Q: The target is a MerR family transcriptional regulator from Ligilactobacillus agilis: MIAEEKYYRIGEVAKLYNLTTPTIRFYEEIGLFPNLKRSAGSLRMFSAEELACIEDVECLKKTGMPLKDIADYIKWKQAGDSNLLQRLELIIKRAQTSDFNQGSSPLN

The starting binder is a nanobody, numbered sequentially along its chain: EVQLVESGGGLVQPGGSLRLSCAASGYTSSIQLTGWYRQAPGKGREFVAAIERSGSAIYADSVKGRFTISRDNSKNTVYLQMNSLRAEDTAVYYCAASESIGGGFAYWGQGTQVTVSS

The predicted pose of the binder on its target:
Amino acid sequence: MIAEEKYYRIGEVAKLYNLTTPTIRFYEEIGLFPNLKRSAGSLRMFSAEELACIEDVECLKKTGMPLKDIADYIKWKQAGDSNLLQRLELIIKRAQTSDFNQGSSPLN
Amino acid sequence: EVQLVESGGGLVQPGGSLRLSCAASGYTSSIQLTGWYRQAPGKGREFVAAIERSGSAIYADSVKGRFTISRDNSKNTVYLQMNSLRAEDTAVYYCAASESIGGGFAYWGQGTQVTVSS
């Protein structure tokens, strides 16, 4: 079969990120997975796209960002200028890495 | 060990308003997120709105601009103000609470009926 398209079931996703299936359903309900696909039996099919969203959500939650702001960020990411959003995402991830390594400004 | 009790449901005409209340009791200091879900006859549960302890709110698209969720910390109560009600808003409304801002609501009320009918 096509090995390039790997999909995960909701229970597998929950285990991967140490989350509960109700939590992942809630993320869907507030609009974090706009492109989530369903099988013929209506089973949720999580791709790399949805896994990346979950990683972003979990990371942003640790900064104290409100759920509304997280959801707005994801929607902007899906609809906005992809180059600007990619640069902003990298800056956020670098800032989080700098917090682990050093306490100084991450403007390098 | 958190109990949730909904109130304020009833019968209302289209275009009317209702205010639902969700009173929390027990170990309420652990609650980080409170929300409303609804279930119409023969349909699955649908997310309506949620509010964080901080007061930040998020809404389903179907109710945005018509419904407002708010909280009164002194009463451990969350409100859902429902304006411009439509027939499709007819449902049992459930309050839910989570100890996490990521949802996964562990605590649920018994529900309050809202009926929008002429």

A: The structures and binding effects that follow, however plausible, are all computed rather than measured.

Q: In the first trial, is the variant with Glu52Val in CDR2 and Gly102Thr in CDR3 predicted to bind worse than the starting design?

A: Yes, far worse. The binder's Glu52 rests against the target's Pro66 and Leu67 and hydrogen-bonds to the Leu67 backbone, while Gly102 skims the target's Thr23, Phe26, Tyr27 and Lys61. Valine's side chain cannot hydrogen-bond and threonine may crowd the loop, but the variant has no reliable pose and neither substitution is isolated. Both are dropped.

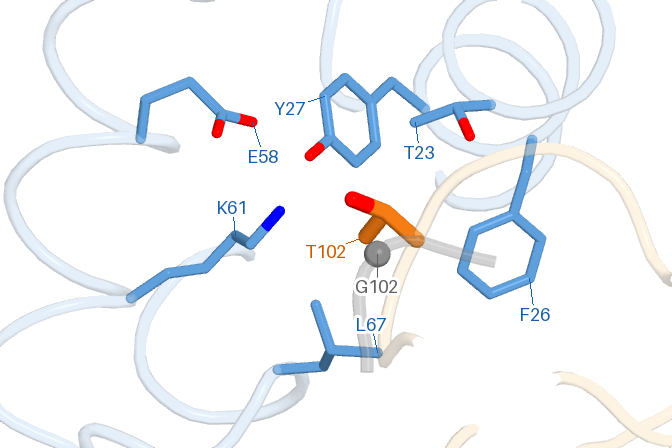
Gly102Thr overlaid on the earlier pose near the target's Thr23, Phe26, Tyr27 and Lys61, with the old side chain gray, the new one orange and target residues blue. These views use one predicted model apiece and draw its polar contacts as dashes; the description keeps to bonds found in a majority of the models.

Q: What is Ser100Glu, in CDR3, likely to do to binding?

A: Likely enhance it, and this variant becomes the running best. Serine only brushes the target's Lys61, and glutamate makes no lasting contact, so the contacts don't explain the gain. A negative charge near that lysine might help from a distance.

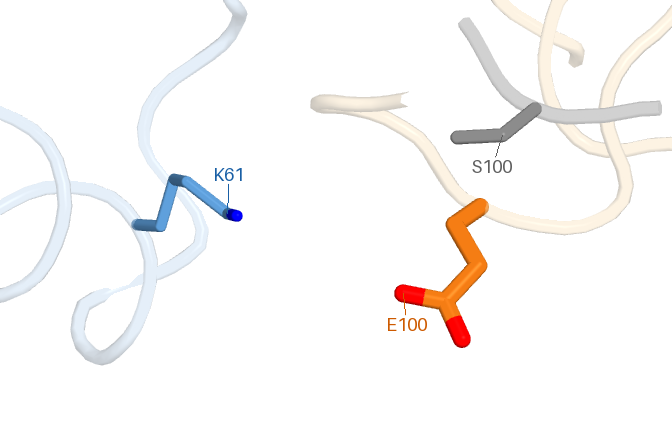
Ser100Glu with the target's Lys61.

Q: Do Gly103Tyr and Gly104Val, in CDR3, undermine what the running best does well?

A: No, the variant is predicted to keep pace. Where the glycines hardly meet the target, Tyr103 lies against its Phe26, Tyr27, Lys61 and Leu67, and Val104 against its Pro22. The binder's Gly102 backbone also gains a hydrogen bond to the target's Thr23. The added contact brings no clear benefit, so neither substitution is kept.

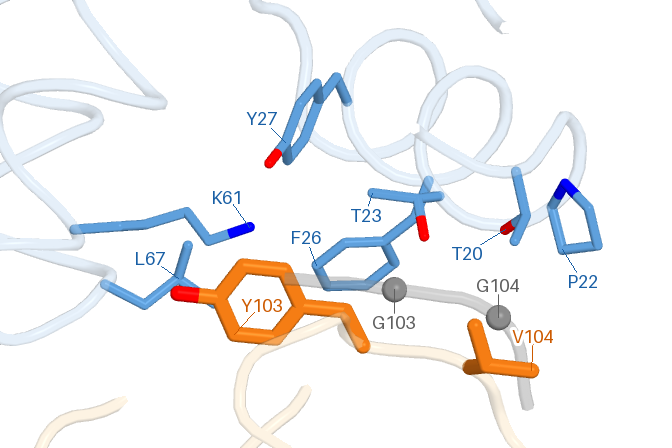
Gly103Tyr and Gly104Val with the target's Pro22, Thr23, Phe26, Tyr27, Lys61 and Leu67.

Q: What happens to affinity when Gly102Pro is introduced into CDR3?

A: Predicted affinity falls sharply, and the substitution is dropped. Proline presses against the target's Thr23, Phe26, Tyr27, Lys61 and Leu67, far more contact than glycine makes. But its ring restricts the backbone and removes the amide hydrogen, which may cost more than the packing returns.

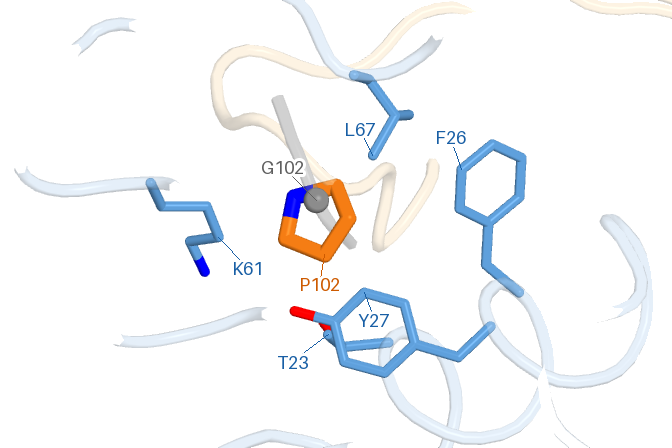
Gly102Pro with the target's Thr23, Phe26, Tyr27, Lys61 and Leu67.

Q: Would Gly103Asn with Phe105Tyr, both in CDR3, tighten or loosen the grip?

A: Loosen it greatly, by prediction, so both are discarded. In the running best, Gly103 grazes the target's Thr23 and Phe26, and Phe105 sits against that same Phe26. Adding polar groups beside an aromatic contact could be costly, but with no dependable pose the cause stays open.

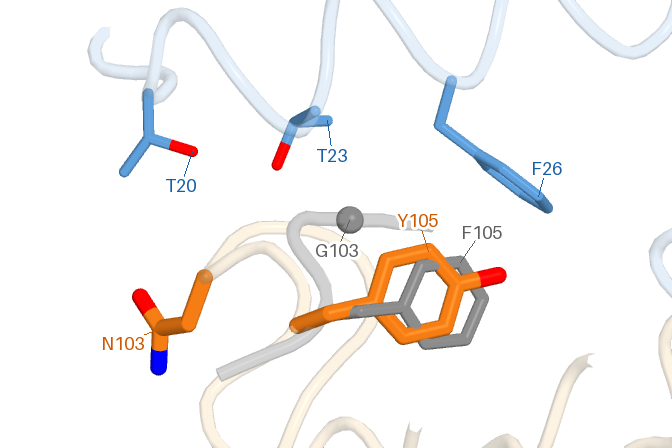
Gly103Asn and Phe105Tyr overlaid on the earlier pose, with the target's Thr20, Thr23 and Phe26.

Q: Does the variant with Glu52His in CDR2 and Gly102Tyr in CDR3 bind less well than the running best?

A: Yes, much less well in the prediction, and it is dropped. Histidine replaces the glutamate that bonds to the target's Leu67 backbone, and tyrosine puts a large ring where glycine lies near the target's Thr23 and Tyr27. Either could disturb the fit; no trustworthy pose emerges.

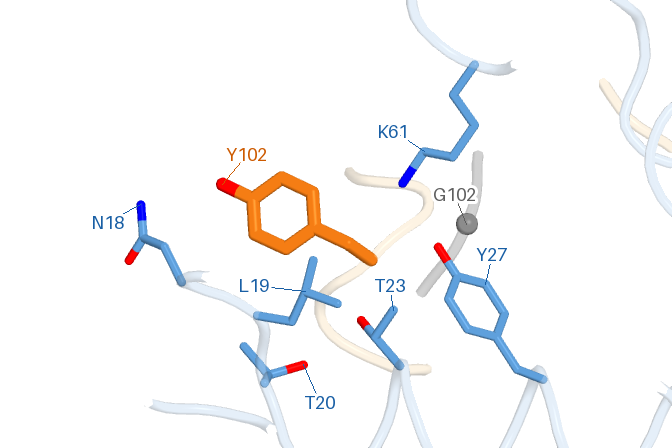
Gly102Tyr overlaid on the earlier pose near the target's Thr20, Thr23, Tyr27 and Lys61.

Q: Is the variant with Gly102Asp and Gly104Asn, in CDR3, worse at binding than the running best?

A: No, it is predicted to be better, and becomes the running best. In place of the glycines' glancing contacts, Asp102 hydrogen-bonds through its backbone to the target's Thr23, and Asn104 bonds to the target's Thr20 and Thr23. The binder's Ser56 also settles against the target's Pro66, and its Ile101 backbone bonds to Lys61. Short polar side chains seem to suit this threonine patch, though the credit belongs to the pair.

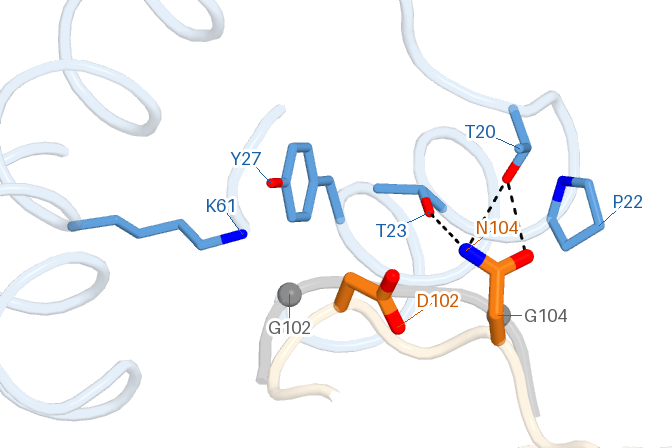
Gly102Asp and Gly104Asn with the target's Thr20, Pro22, Thr23, Tyr27 and Lys61.

Q: What is Ala57Pro, in CDR2, likely to do to binding?

A: Likely nothing, and it is not kept. Alanine and proline alike scarcely reach the target's Lys68, although the binder's Ile58 gains contact with the target's Leu67. This peripheral position apparently tolerates a stiffer backbone.

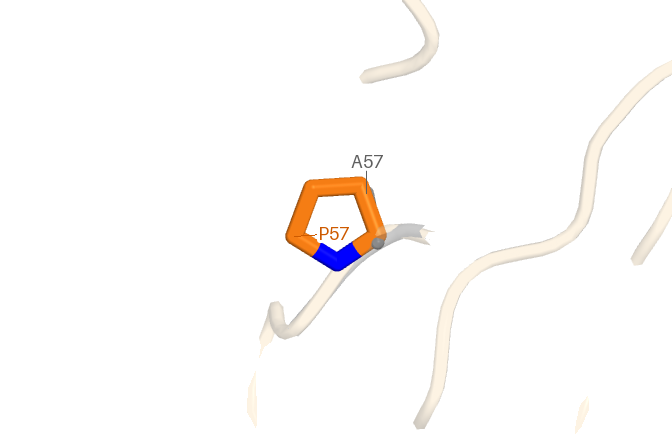
Ala57Pro, with no target residue close enough to draw.

Q: Do Ile101Arg and Ala106Asp, in CDR3, undermine the running best?

A: No, predicted binding keeps pace, and the running best stands. Arginine retains isoleucine's backbone bond to the target's Lys61 and exchanges packing on Leu67 for hydrogen bonds to the backbone of Lys61 and Met65. The binder's Glu52 loses contact with the target's Pro66, and position 106 has no stable contact before or after. Gains and losses may cancel.

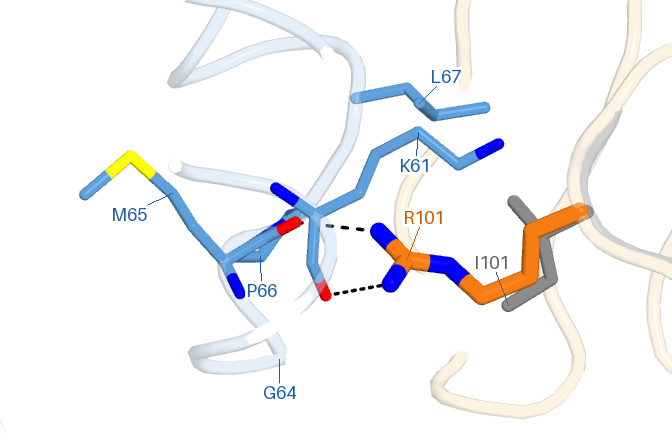
Ile101Arg with the target's Lys61, Gly64, Met65, Pro66 and Leu67.

Q: What happens to affinity with Ala106Asp alone?

A: Predicted affinity holds steady, and the substitution is left out. Neither side chain engages the target from this CDR3 position. That suggests Ile101Arg is also roughly neutral in the previous trial.

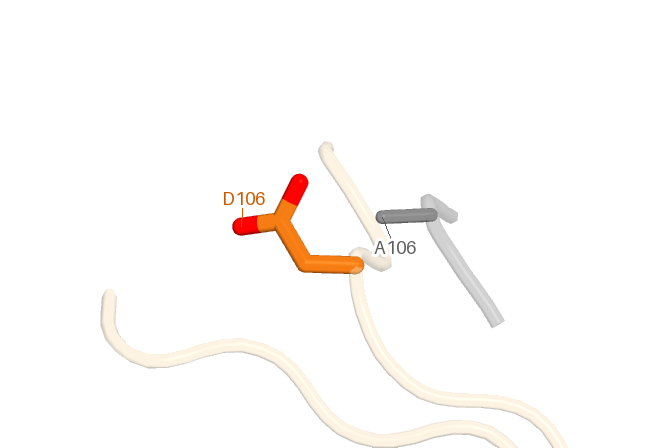
Ala106Asp, with no target residue near enough to show.

Q: Would Ile101Tyr with Asn104Pro, in CDR3, tighten or loosen the grip?

A: They are expected to loosen it considerably, and are dropped. Tyr101 reaches further than isoleucine, lying against the target's Lys61, Pro66 and Leu67 and bonding to the backbone of Met65 and Leu67. Pro104 touches the target's Pro22 but gives up asparagine's bonds to Thr20 and Thr23. The binder's Asp102 also loses its Thr23 bond, gaining one to Tyr27. Losing the threonine bonds may outweigh the new contacts, though neither substitution is isolated.

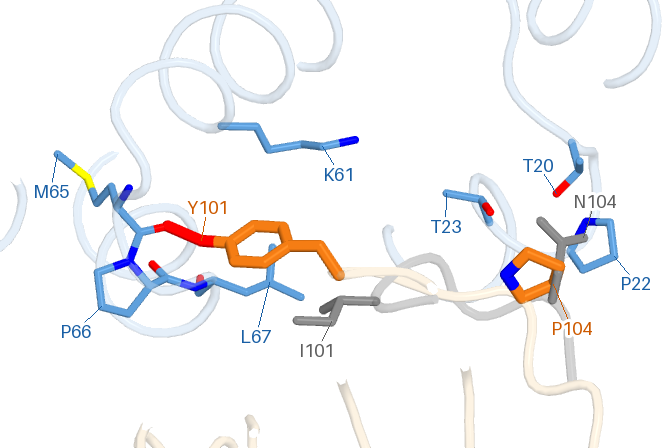
Ile101Tyr and Asn104Pro with the target's Thr20, Pro22, Thr23, Lys61, Met65, Pro66 and Leu67.

Q: Does the Ser56Asp variant, changed in CDR2, bind less well than the running best?

A: No, it is predicted to bind about as well, and is not adopted. Aspartate rests on the target's Pro66 as serine does, and the binder's Ile58 picks up the target's Leu67. The new charge forms no salt bridge with the target's nearby Lys68.

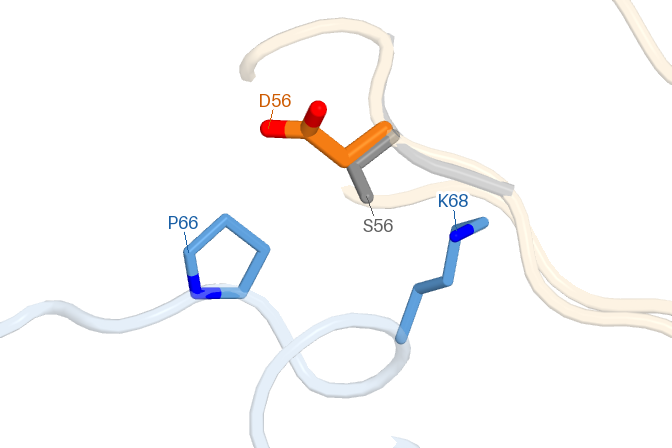
Ser56Asp with the target's Pro66 and Lys68.

Q: Is the variant with Leu33Tyr in CDR1 and Ile101Gln in CDR3 worse at binding than the running best?

A: Yes, it is predicted to be far worse, and is discarded. Leu33 normally nestles against the target's Phe26, and Ile101 against its Leu67. Both hydrophobic contacts are put at risk, one by a bulkier ring and one by a polar amide, but no credible pose shows which matters.

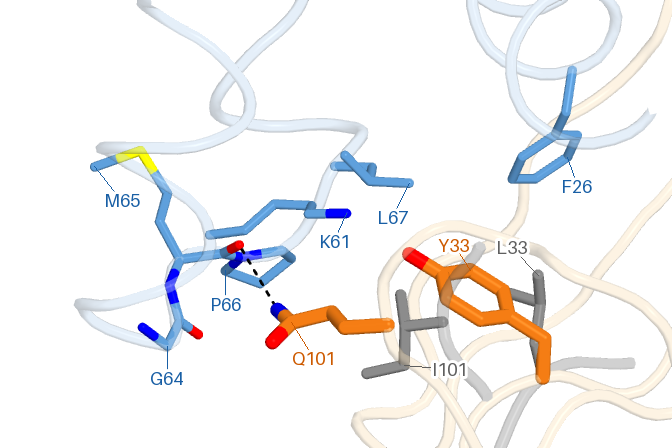
Leu33Tyr and Ile101Gln with the target's Phe26, Lys61, Met65, Pro66 and Leu67.

Q: What are Glu100Asp and Ile101Arg, in CDR3, likely to do to binding?

A: Likely enhance it, making this the running best. Asp100, like glutamate, has no persistent contact. Arg101 replaces isoleucine's contacts with hydrogen bonds to the target's backbone at Lys61 and Met65. The binder's Asp102 now lies against the target's Thr23 and forms a salt bridge with Lys61, while its Phe47 and Glu52 lose touch with the target's Phe26 and Pro66, respectively. Since arginine looks neutral earlier, the shorter Asp100 may help the loop settle, but it is never tried alone.

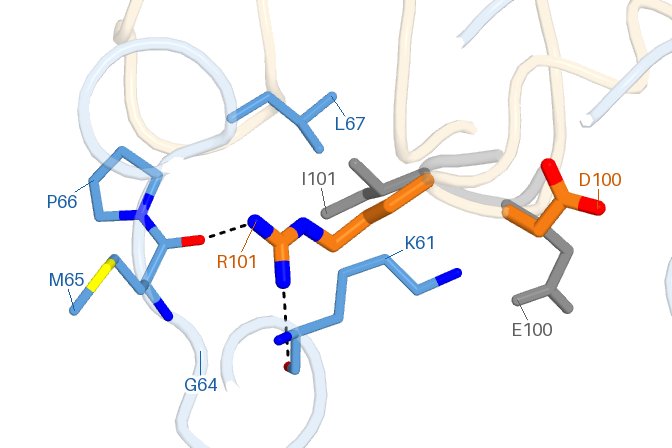
Glu100Asp and Ile101Arg with the target's Lys61, Gly64, Met65, Pro66 and Leu67.

Q: Does Asp102Asn, in CDR3, undermine what the running best does well?

A: No, it keeps pace in the prediction, and aspartate stays. Asparagine preserves the backbone bond and packing with the target's Thr23, and swaps the Lys61 salt bridge for a hydrogen bond. Size and hydrogen bonding seem to matter more here than charge.

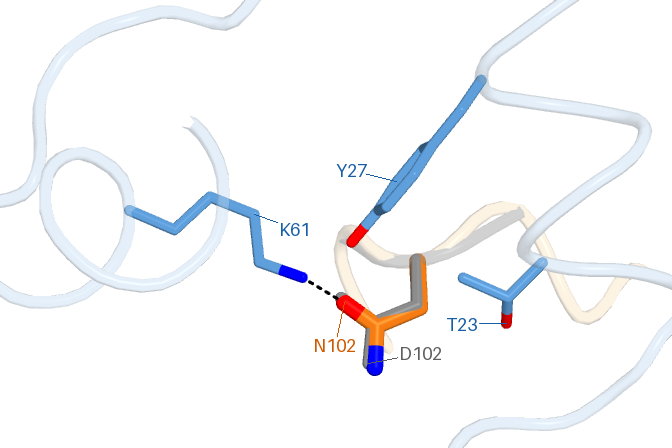
Asp102Asn with the target's Thr23, Tyr27 and Lys61.

Q: What happens to affinity when Ala57Glu enters CDR2 and Phe105Pro enters CDR3?

A: Computed affinity falls steeply, and neither is kept. Ala57 only skims the target's Lys68, whereas Phe105 lies against its Phe26. Losing that ring and stiffening CDR3 is the likelier cause, but the pair is not separated and yields no reliable pose.

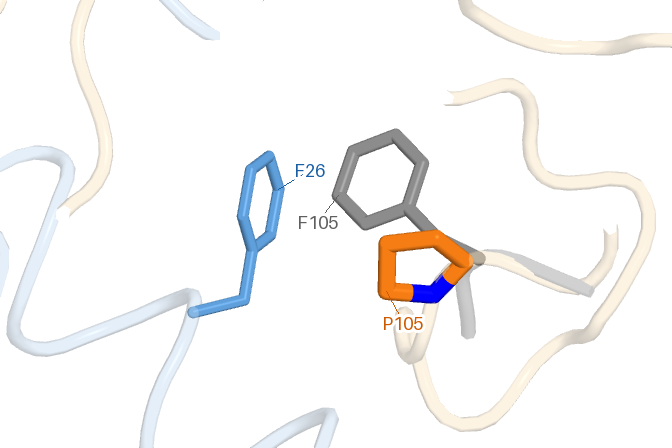
Phe105Pro overlaid on the earlier pose, with the target's Phe26.

Q: Would Leu33Tyr in CDR1 with Arg101Gln in CDR3 tighten or loosen the grip?

A: Loosen it markedly, the prediction says, so both are dropped. Position 33 shifts from the target's Phe26 to its Leu67. Gln101 merely brushes the target's Lys61, losing arginine's bonds to the Lys61 and Met65 backbone, perhaps because it is shorter. New contacts from the binder's Phe47 and Glu52 evidently fail to compensate. Tyr33 and Gln101 only ever appear together, so either could be responsible.

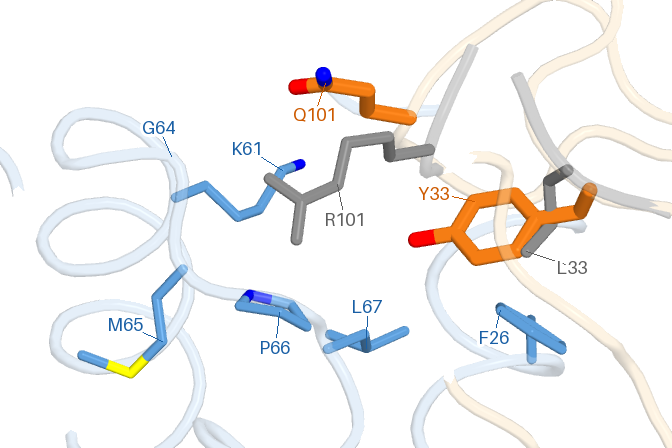
Leu33Tyr and Arg101Gln with the target's Phe26, Lys61, Met65, Pro66 and Leu67.

Q: Does the variant with Asp102Gly and Gly103Pro, in CDR3, bind less well than the running best?

A: Yes, it is predicted to bind far less well, and is dropped. Gly102 loses aspartate's hold on the target's Thr23 and Lys61, while Pro103 presses on Thr23 and Phe26 where glycine has little contact. The pose shifts, and despite some new packing, the binder's Leu33 leaves the target's Phe26 and its framework Tyr37 leaves Glu29. Reshaping CDR3 appears to unseat distant contacts too.

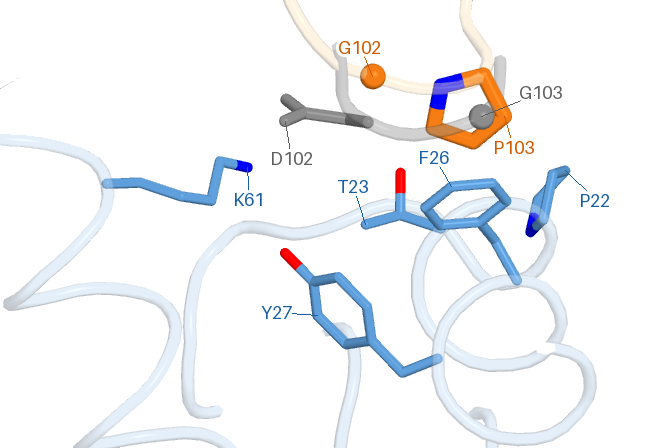
Asp102Gly and Gly103Pro with the target's Pro22, Thr23, Phe26, Tyr27 and Lys61.

Q: Which design is best overall?

A: The one carrying Ser100Asp, Ile101Arg, Gly102Asp and Gly104Asn, all in CDR3. It has a confidently modelled interface and is predicted to bind far better than the start: EVQLVESGGGLVQPGGSLRLSCAASGYTSSIQLTGWYRQAPGKGREFVAAIERSGSAIYADSVKGRFTISRDNSKNTVYLQMNSLRAEDTAVYYCAASEDRDGNFAYWGQGTQVTVSS

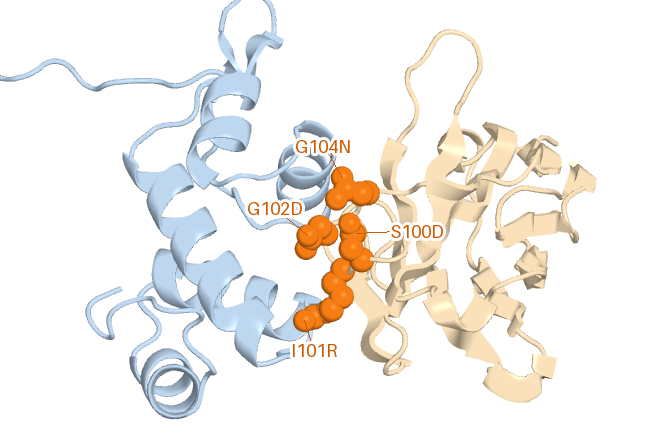
The whole final complex, with the target pale blue, the binder pale orange and side chains that differ from the start as orange spheres.

Q: What does this target want from a binder?

A: The predictions favor hydrophobic cover for its helical face, with the binder's Leu33 and Phe105 on the target's Phe26, and Phe47 and Ile58 on its Ile30. The binder's Tyr37 bonds to the target's Glu29, Glu52 bonds to the Leu67 backbone, and Ser56 rests on Pro66. These are retained contacts whose individual worth is not established.

In CDR3, they favor well-placed polar groups: an acidic residue at 100, arginine at 101 alongside Asp100 to reach the target's Lys61 and Met65 backbone, aspartate or asparagine at 102 for Thr23 and Lys61, and asparagine at 104 for Thr20 and Thr23. Binder positions 56, 57 and 106 tolerate some change without gain.

They disfavor proline at 102 and, in the combinations tried, proline at 103 to 105 or replacing Leu33, Glu52 or Phe105. Extra bulk in CDR3 brings no predicted gain, even when it touches more of the target.